# Mutating a minibinder against fluoroacetyl-CoA thioesterase

A glutamate stood out in this site on bacterial fluoroacetyl-CoA thioesterase, a charged side chain on an otherwise largely nonpolar stretch of helix beside an exposed strand. The binder was a 66-residue miniprotein. Every structure and every effect on binding here was a computational judgement of a predicted interface, and none was measured.

Target sequence: MLEKGLTCQSRTVVAADNTAAEMGSGDLPVFATPAMVALMENAAMRAVAAALPAGSTTVGAEMNVTHIKPSGAGAEITATAVLAEVEGRKLTFNVGARDAEGMIGEGVHIRYIVDREKFMSKVK

Starting binder: MYRVTVRVTVTEPDEDDPKIEIETTRERSAEGDSLDELQKKGRKAMFELMGGAIGNARFKIIYTYE

Predicted structure:
């Protein structure tokens, strides 16, 4: 059932492929902001996946977050998404991310429920 | 052909006067033939726009499909 409070966590470890140095916009070997965003989106998508109608999925529409603390190579990052509102097809999640020392980012993520076939026919 | 557009707005304090916020917006589009492909390309565009950005900042990322 699609209800407020559905939640999921997704985890990653900071490594060469998700640091700012490897992504070319900084030279520090720390966890990159877009990697944090992707992890939060994954958690939100998974939190509701089993509650969706057959043939439906969700698409991300908005992420509004802060990234406030660097995490070095080897750190384990955990993103948590909690479904906070359901307004028709619009799903609003509270999202957060933590490393071993505490919170590294938080915010709000919006996804929309879409029927896979109807979505593609409308964009044509 | 279907299209996803990703817009990233970063808001961060000015280095000289932290009471002033600096806001910058960048945008990138990609095309695909399926929802799955559009979502993958949208994520790639988001990564390219932000690169390895990190810092004491607020980020607003908007995805538009057409």
């Amino acid at each position: 059932m699609l209800e407020k409070g559905l939640t999921c966590q997704s985890r990653t470890v900071v490594a060469a492929d998700n640091t700012a140095a490897e992504m070319g916009s900084g030279d520090l070997p720390v966890f990159a902001t877009p990697a944090m965003v992707a992890l939060m989106e994954n958690a939100a998508m998974r939190a509701v996946a089993a509650a969706l109608p057959a043939g439906s999925t969700t698409v991300g529409a908005e992420m509004n977050v802060t990234h406030i603390k660097p995490s070095g190579a080897g750190a384990e990052i955990t993103a948590t998404a909690v479904l906070a509102e359901v307004e028709g097809r619009k799903l609003t999640f509270n999202v957060g991310a933590r490393d071993a020392e505490g919170m590294i980012g938080e915010g709000v993520h919006i996804r929309y429920i879409v029927d896979r076939e109807k979505f593609m026919s409308k964009v044509k | 052909m279907y299209r996803v557009t990703v817009r990233v707005t970063v808001t961060e304090p000015d280095e000289d006067d932290p009471k002033i916020e600096i806001e910058t917006t960048r945008e990138r589009s990609a095309e695909g033939d399926s929802l799955d492909e559009l979502q993958k390309k949208g994520r790639k565009a988001m990564f390219e726009l932000m690169g390895g950005a990190i810092g004491n900042a607020r980020f607003k990322i908007i995805y538009t499909y057409e």

The binder's third strand paired with the target strand running from A61 to H67. Its helix lay across target P34, V37 and F119, and the following loop reached target T33. Each candidate carried several binder mutations and was compared with the current lead, initially the starting design.

## The loop and the paired strand

G to V at position 55 and K to S at position 60 had a strongly negative predicted effect. Binder G55 had only grazed target T33, H67 and I68, and K60 had only grazed target E62, M63 and N64. The candidate could not be placed reliably on the target, and such faint starting contacts did not explain why.

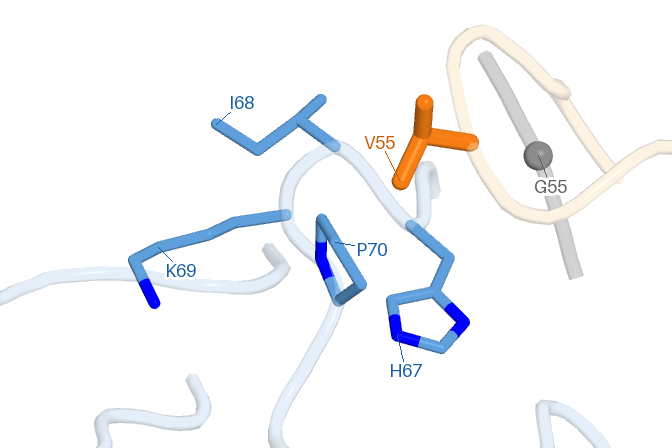
G to V at position 55 near target H67, I68, K69 and P70, with the old side chain gray, the new one orange and target residues blue. The close-ups each come from a single predicted structure, whose polar contacts are dashed; the text counts only contacts that most of the models share.

## The first strand and the edge of the sheet

With Y to R at position 2 and I to V at position 61, predicted affinity rose. The tyrosine had rested against target M120, V123 and K124. Arginine lay along F119, M120 and V123 and hydrogen-bonded to the F119 backbone, as suits a long side chain with a donor at its tip. Binder V61 kept the backbone bond to target M63 but gave up isoleucine's side-chain contact with V37 and M63. Both mutations entered the current lead, their separate effects unknown.

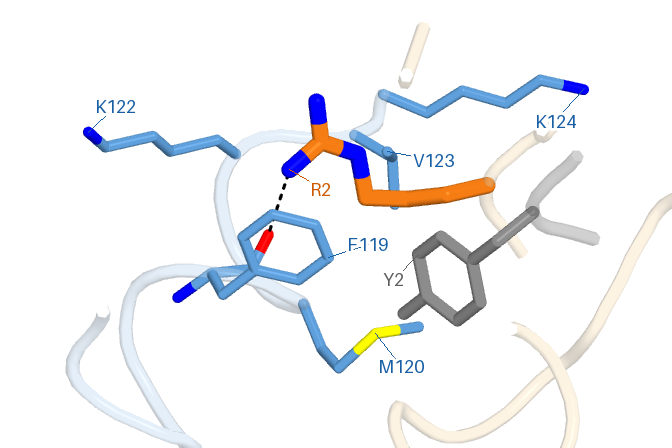
Y to R at position 2, with target F119, M120, K122, V123 and K124.

R to E at position 2 and Y to H at position 63 made a poorer predicted binder. Glutamate left target F119 and M120 for V123 and K124. Histidine kept the backbone pairing with target A61 but lost tyrosine's hydrogen bond to E41 and its contact with G60, probably through shorter reach. Either mutation could have been responsible.

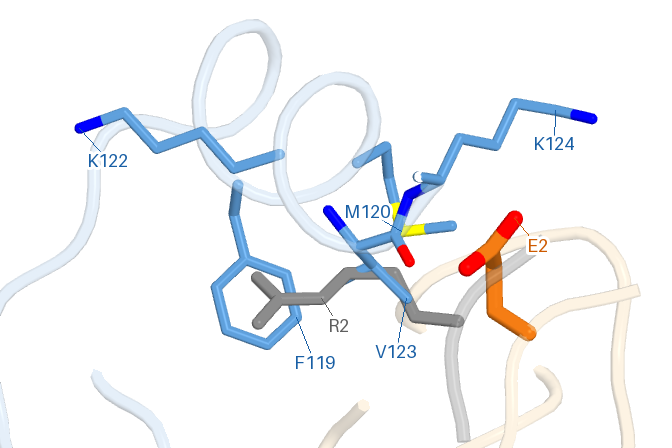
R to E at position 2, with target F119, M120 and K122 to K124.

After G to A at position 32 and A to G at position 57, the modelled interface improved. Local contacts did not explain this: position 32 still just brushed target M120, and position 57 kept its backbone bond to H67. Elsewhere, binder F59 reached target H67, R2 reached K122, and Y65 bonded to the G60 backbone, suggesting a small resettling. Both mutations were carried forward.

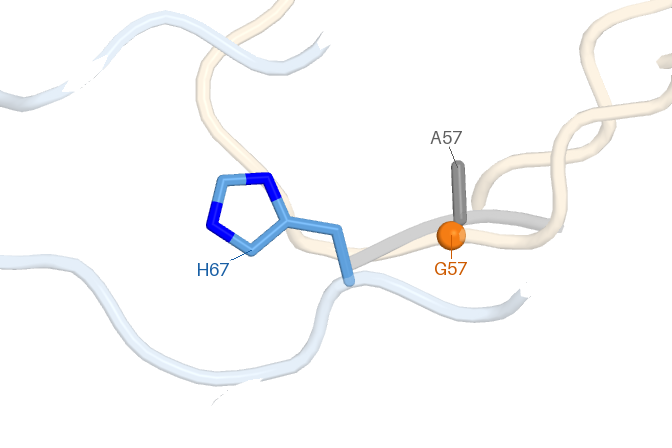
A to G at position 57, beside target H67.

## The helix and its flanking loops

G to A at position 51 and G to V at position 55 left predicted affinity about level. Position 51 remained peripheral. Valine exchanged glycine's backbone bonds to target T33 and H67 for contact along H67, I68, K69 and P70, while binder A53 lost its bonds to T33. Gains and losses may have cancelled, and the current lead stayed.

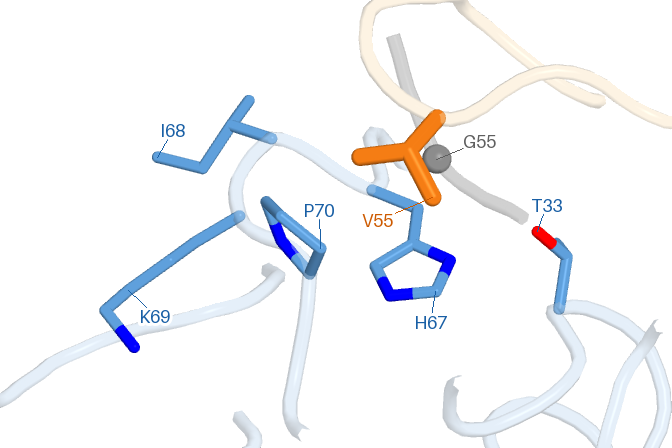
G to V at position 55, with target T33 and H67 to P70.

The predicted effect was neutral for D to E at position 33, M to I at position 50 and E to D at position 66. Both acidic swaps lay at the fringe. Isoleucine still covered target T33 and P34 but lacked methionine's reach to V37, at no evident cost. None was kept.

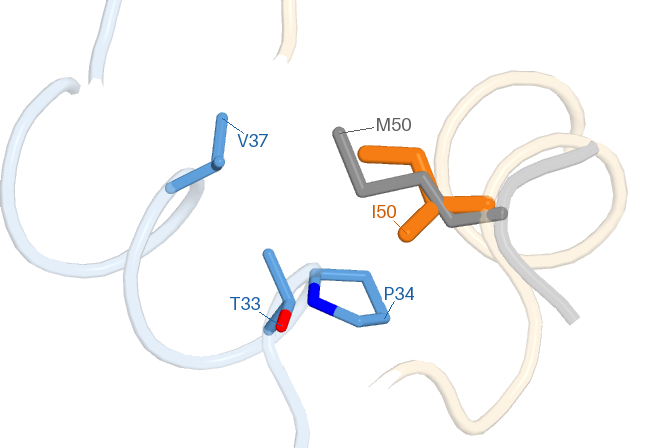
M to I at position 50, with target T33, P34 and V37.

L to V at position 35 and Y to H at position 65 gave a comparable predicted binder, which was not adopted. Valine met the same target patch as leucine: R116, F119 and M120. Histidine stayed against target V59 and F119 but dropped the bond to the G60 backbone. A new hydrogen bond from binder Q39 to target R111 may have compensated.

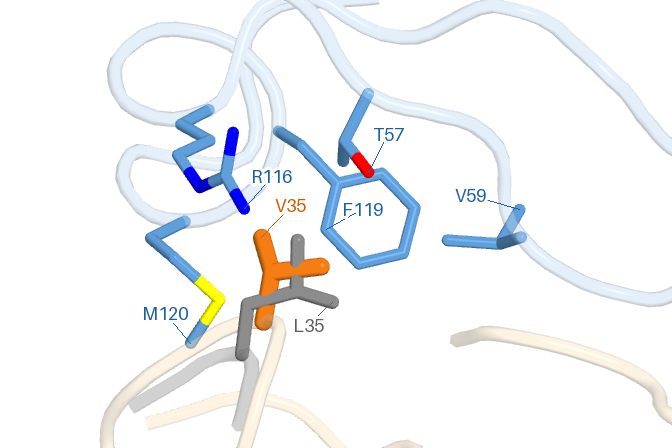
L to V at position 35, with target T57, V59, R116, F119 and M120.

With L to F at position 35 and G to A at position 55, the modelled interface held steady. The ring extended leucine's contacts to target T57 and V59, and alanine traded glycine's backbone bonds for contact with H67 through P70. Binder Q39 and Y65 lost their bonds to the target backbone, perhaps offsetting the added surface. The current lead was unchanged.

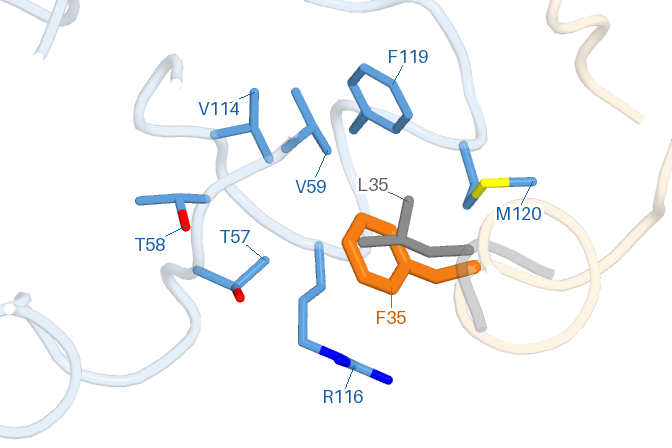
L to F at position 35, with target T57 to V59, V114, R116, F119 and M120.

For L to S at position 35, K to R at position 60 and E to K at position 66, predicted affinity fell. Serine still touched target F119 and M120 but no longer R116. Arginine gained a salt bridge with target E62, and position 66 stayed marginal. Since valine and phenylalanine had been tolerated at 35, lost hydrophobic bulk was a plausible cause, though not an isolated one.

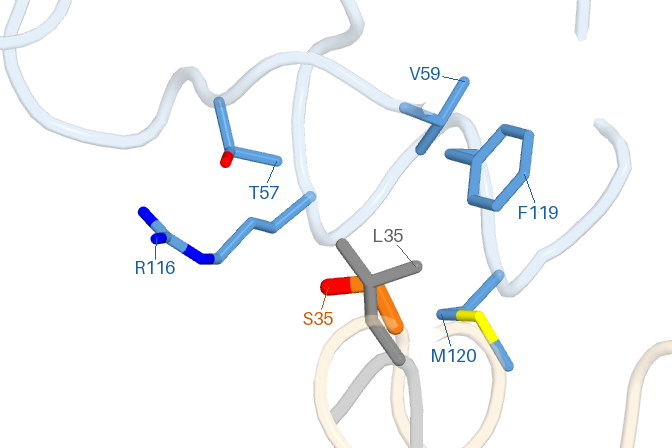
L to S at position 35, with target T57, V59, R116, F119 and M120.

## The middle of the paired strand

R to Y at position 58 and V to M at position 61 had a negative predicted effect. Tyrosine left arginine's partner, target T66, for N64 and V65, hydrogen-bonding to N64. Methionine added contact with target V37 and M63. Binder Y63, however, lost its hold on target E41, so a larger residue at 61 may have disturbed its neighbour on that face of the strand.

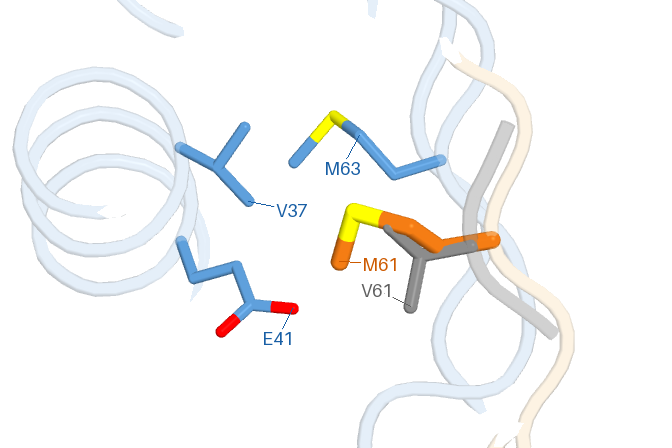
V to M at position 61, with target V37, E41 and M63.

With Q to Y at position 39, K to R at position 60 and V to Y at position 61, the modelled interface deteriorated sharply. Y39 lost glutamine's bond to the target T58 backbone and found no stable partner. R60 again paired with target E62, and Y61 pressed against V37 and M63. Binder Y63 lost its close fit against target E41, and G55 its bond to T33. Crowding at 61 was again a possible contributor.

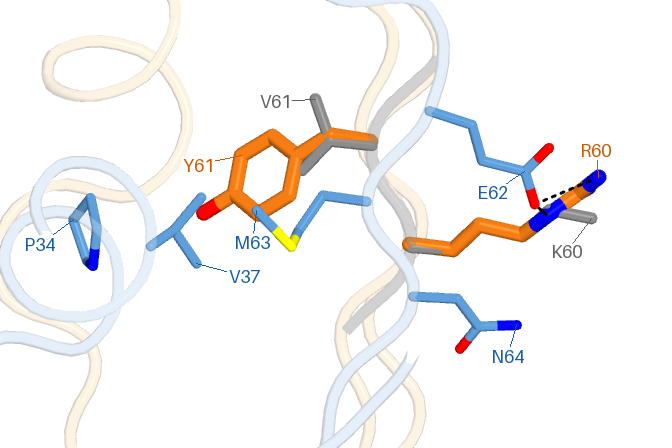
V to Y at position 61 and K to R at position 60, with target P34, V37, E62, M63 and N64.

## Around target T33

E to Q at position 12, I to T at position 54 and G to V at position 55 made a better predicted binder. Position 12 had no lasting target contact either way. Threonine kept isoleucine's contacts with target A20, V30 and T33, and its hydroxyl allowed a new bond to the F31 backbone. Valine again lay along H67 to P70, this time with binder A53 still bonded to target T33. All three joined the current lead. V55 could evidently be accommodated, casting some suspicion on serine at 60 in the first candidate, although the backgrounds differed.

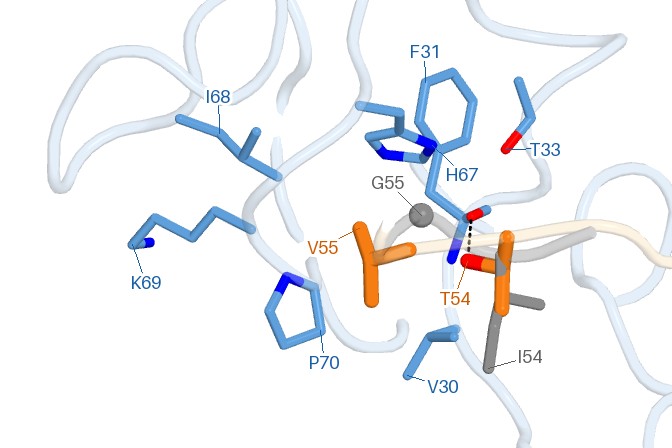
I to T at position 54 and G to V at position 55, with target V30, F31, T33 and H67 to P70.

The predicted effect of R to L at position 3, N to V at position 56 and F to I at position 59 was negative. Position 3 stayed clear of the target, and V56 settled against target I68. Isoleucine retained target T33 and the pairing with V65 but lost the ring's contact with H67. Binder A53 and T54 also shed bonds to T33 while V55 gained one, suggesting an unhelpful shift of the loop.

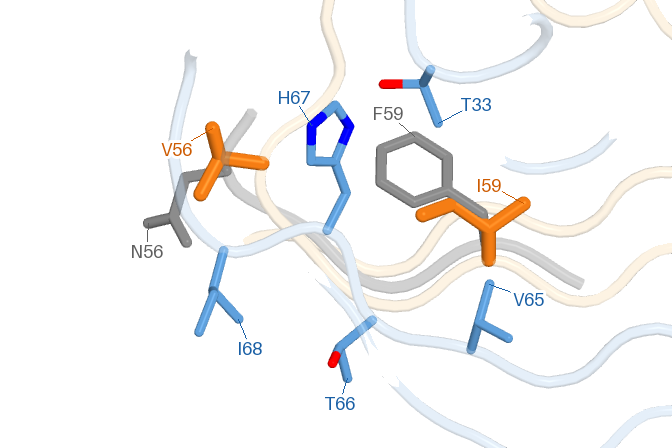
F to I at position 59 and N to V at position 56, with target T33 and V65 to I68.

## Both ends of the interface

D to S at position 33 and Q to L at position 39 left predicted affinity essentially unchanged, and neither was retained. Position 33 still only skimmed target M120. Leucine could not make glutamine's hydrogen bond to target T58 but leaned on V59, apparently a workable nonpolar substitute.

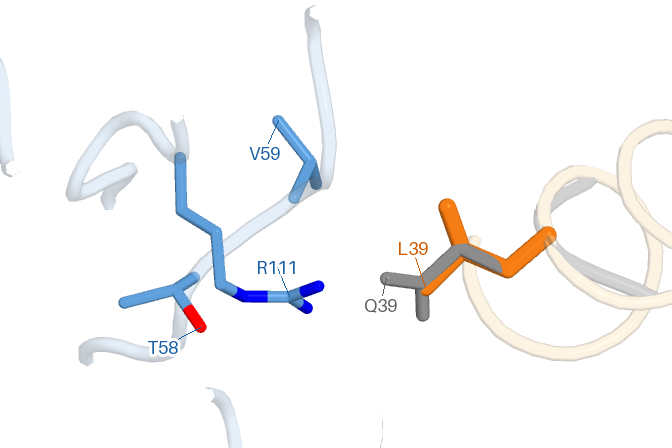
Q to L at position 39, with target T58, V59 and R111.

S to K at position 34 and Y to R at position 63 gave a far poorer predicted binder. No dependable binding mode emerged. Serine had scarcely met target M120, whereas tyrosine had covered G60 and A61 and bonded to E41. Arginine's charge might have suited E41, but losing the flat ring probably mattered more, though the lysine could not be excluded.

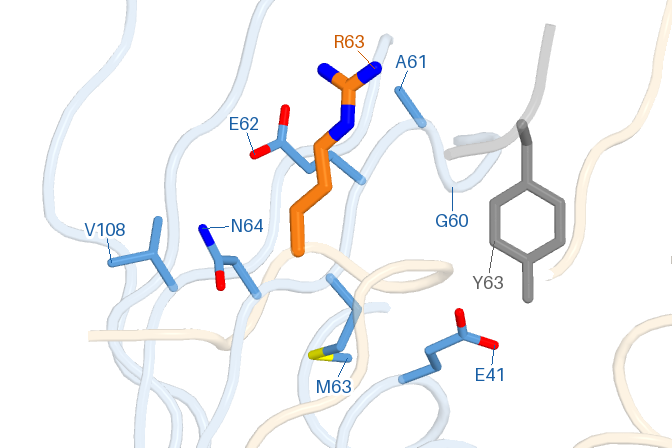
Y to R at position 63, laid onto the earlier design's pose, with target E41, G60 to N64 and V108.

Predicted affinity fell with R to Y at position 2 and T to I at position 54. Both restored starting residues. Tyrosine touched only target M120, losing the F119 backbone bond, and isoleucine lost the bond to F31 and drew away from A20 and V30. This supported the value of the two polar residues without separating them.

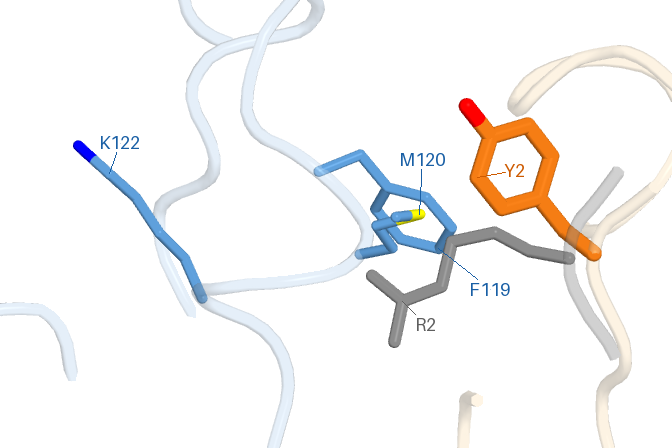
R to Y at position 2, with target F119, M120 and K122.

K to Q at position 60 and Y to M at position 65 had no clear predicted effect, so the current lead stood. Glutamine added a hydrogen bond to target N64, which lysine had merely touched. Methionine kept contact with target F119 but lost V59 and the G60 bond, suggesting that tyrosine was replaceable here.

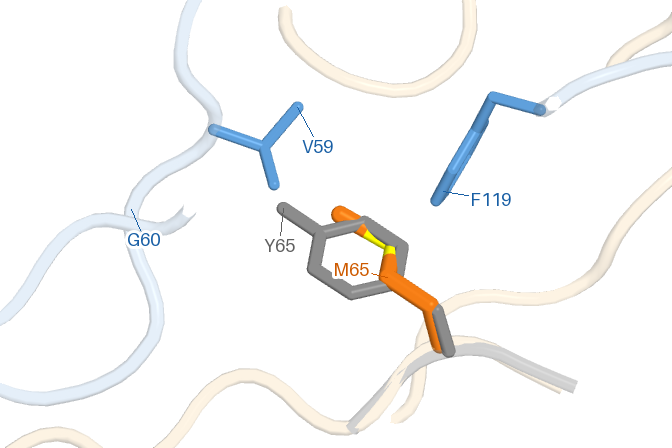
Y to M at position 65, with target V59, G60 and F119.

The modelled interface deteriorated with F to D at position 47 and V to D at position 55. D47 kept target M23 and P34 but lost the ring's contact with A35 and A38. D55 touched the same residues as valine, with no salt bridge to target K69. Both placed charge against largely nonpolar surface, a likely penalty, and binder T54 lost its bond to target F31.

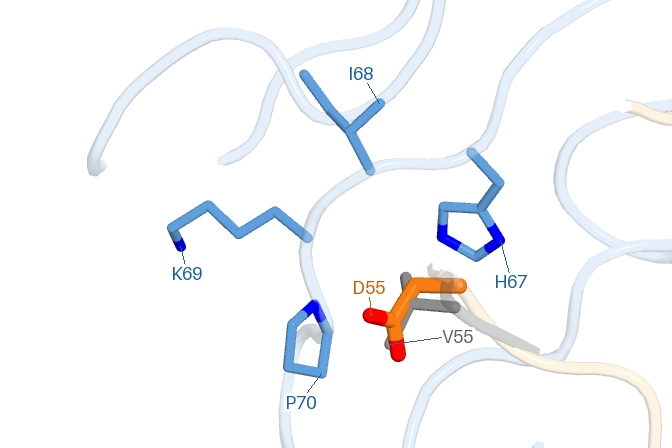
V to D at position 55, with target H67, I68, K69 and P70.

## The whole interface

The best design carried R2, Q12, A32, T54, V55, G57 and V61. It was a far better predicted binder than the start, with a confidently modelled interface.

Final binder: MRRVTVRVTVTQPDEDDPKIEIETTRERSAEADSLDELQKKGRKAMFELMGGATVNGRFKVIYTYE

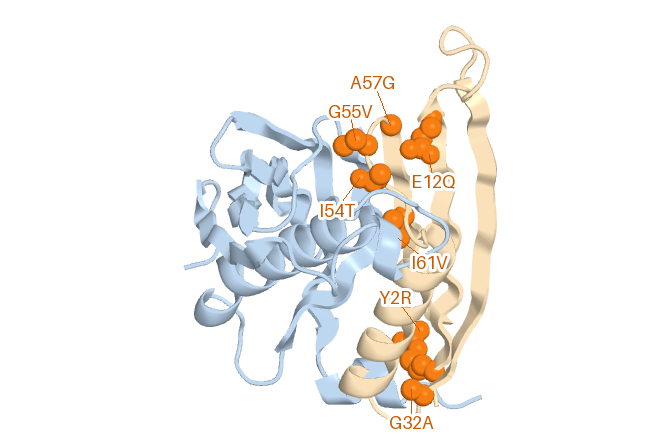
The final complex, with the target pale blue, the binder pale orange and side chains that differ from the start as orange spheres.

The predictions favored a binder strand paired with target A61 to H67, carrying Y63 against target E41, a compact valine at 61, phenylalanine at 59 and glycine at 57. On the binder helix, they favored hydrophobic side chains at 35, facing target F119 and M120, and at 46, 47 and 50, around target P34. Binder D36 paired with target R116 but was never varied. At the edges, they favored R2 and T54 bonding to the target backbone at F119 and F31, with V55 along the H67 to P70 loop. Binder positions 39 and 65 allowed some variety.

The predictions disfavored candidates that replaced Y63, enlarged position 61, put serine at 35 or 60, or introduced aspartate at 47 and 55, although each came with other mutations. Extra contacts, even a salt bridge to target E62, did not ensure higher predicted affinity when existing ones were disturbed.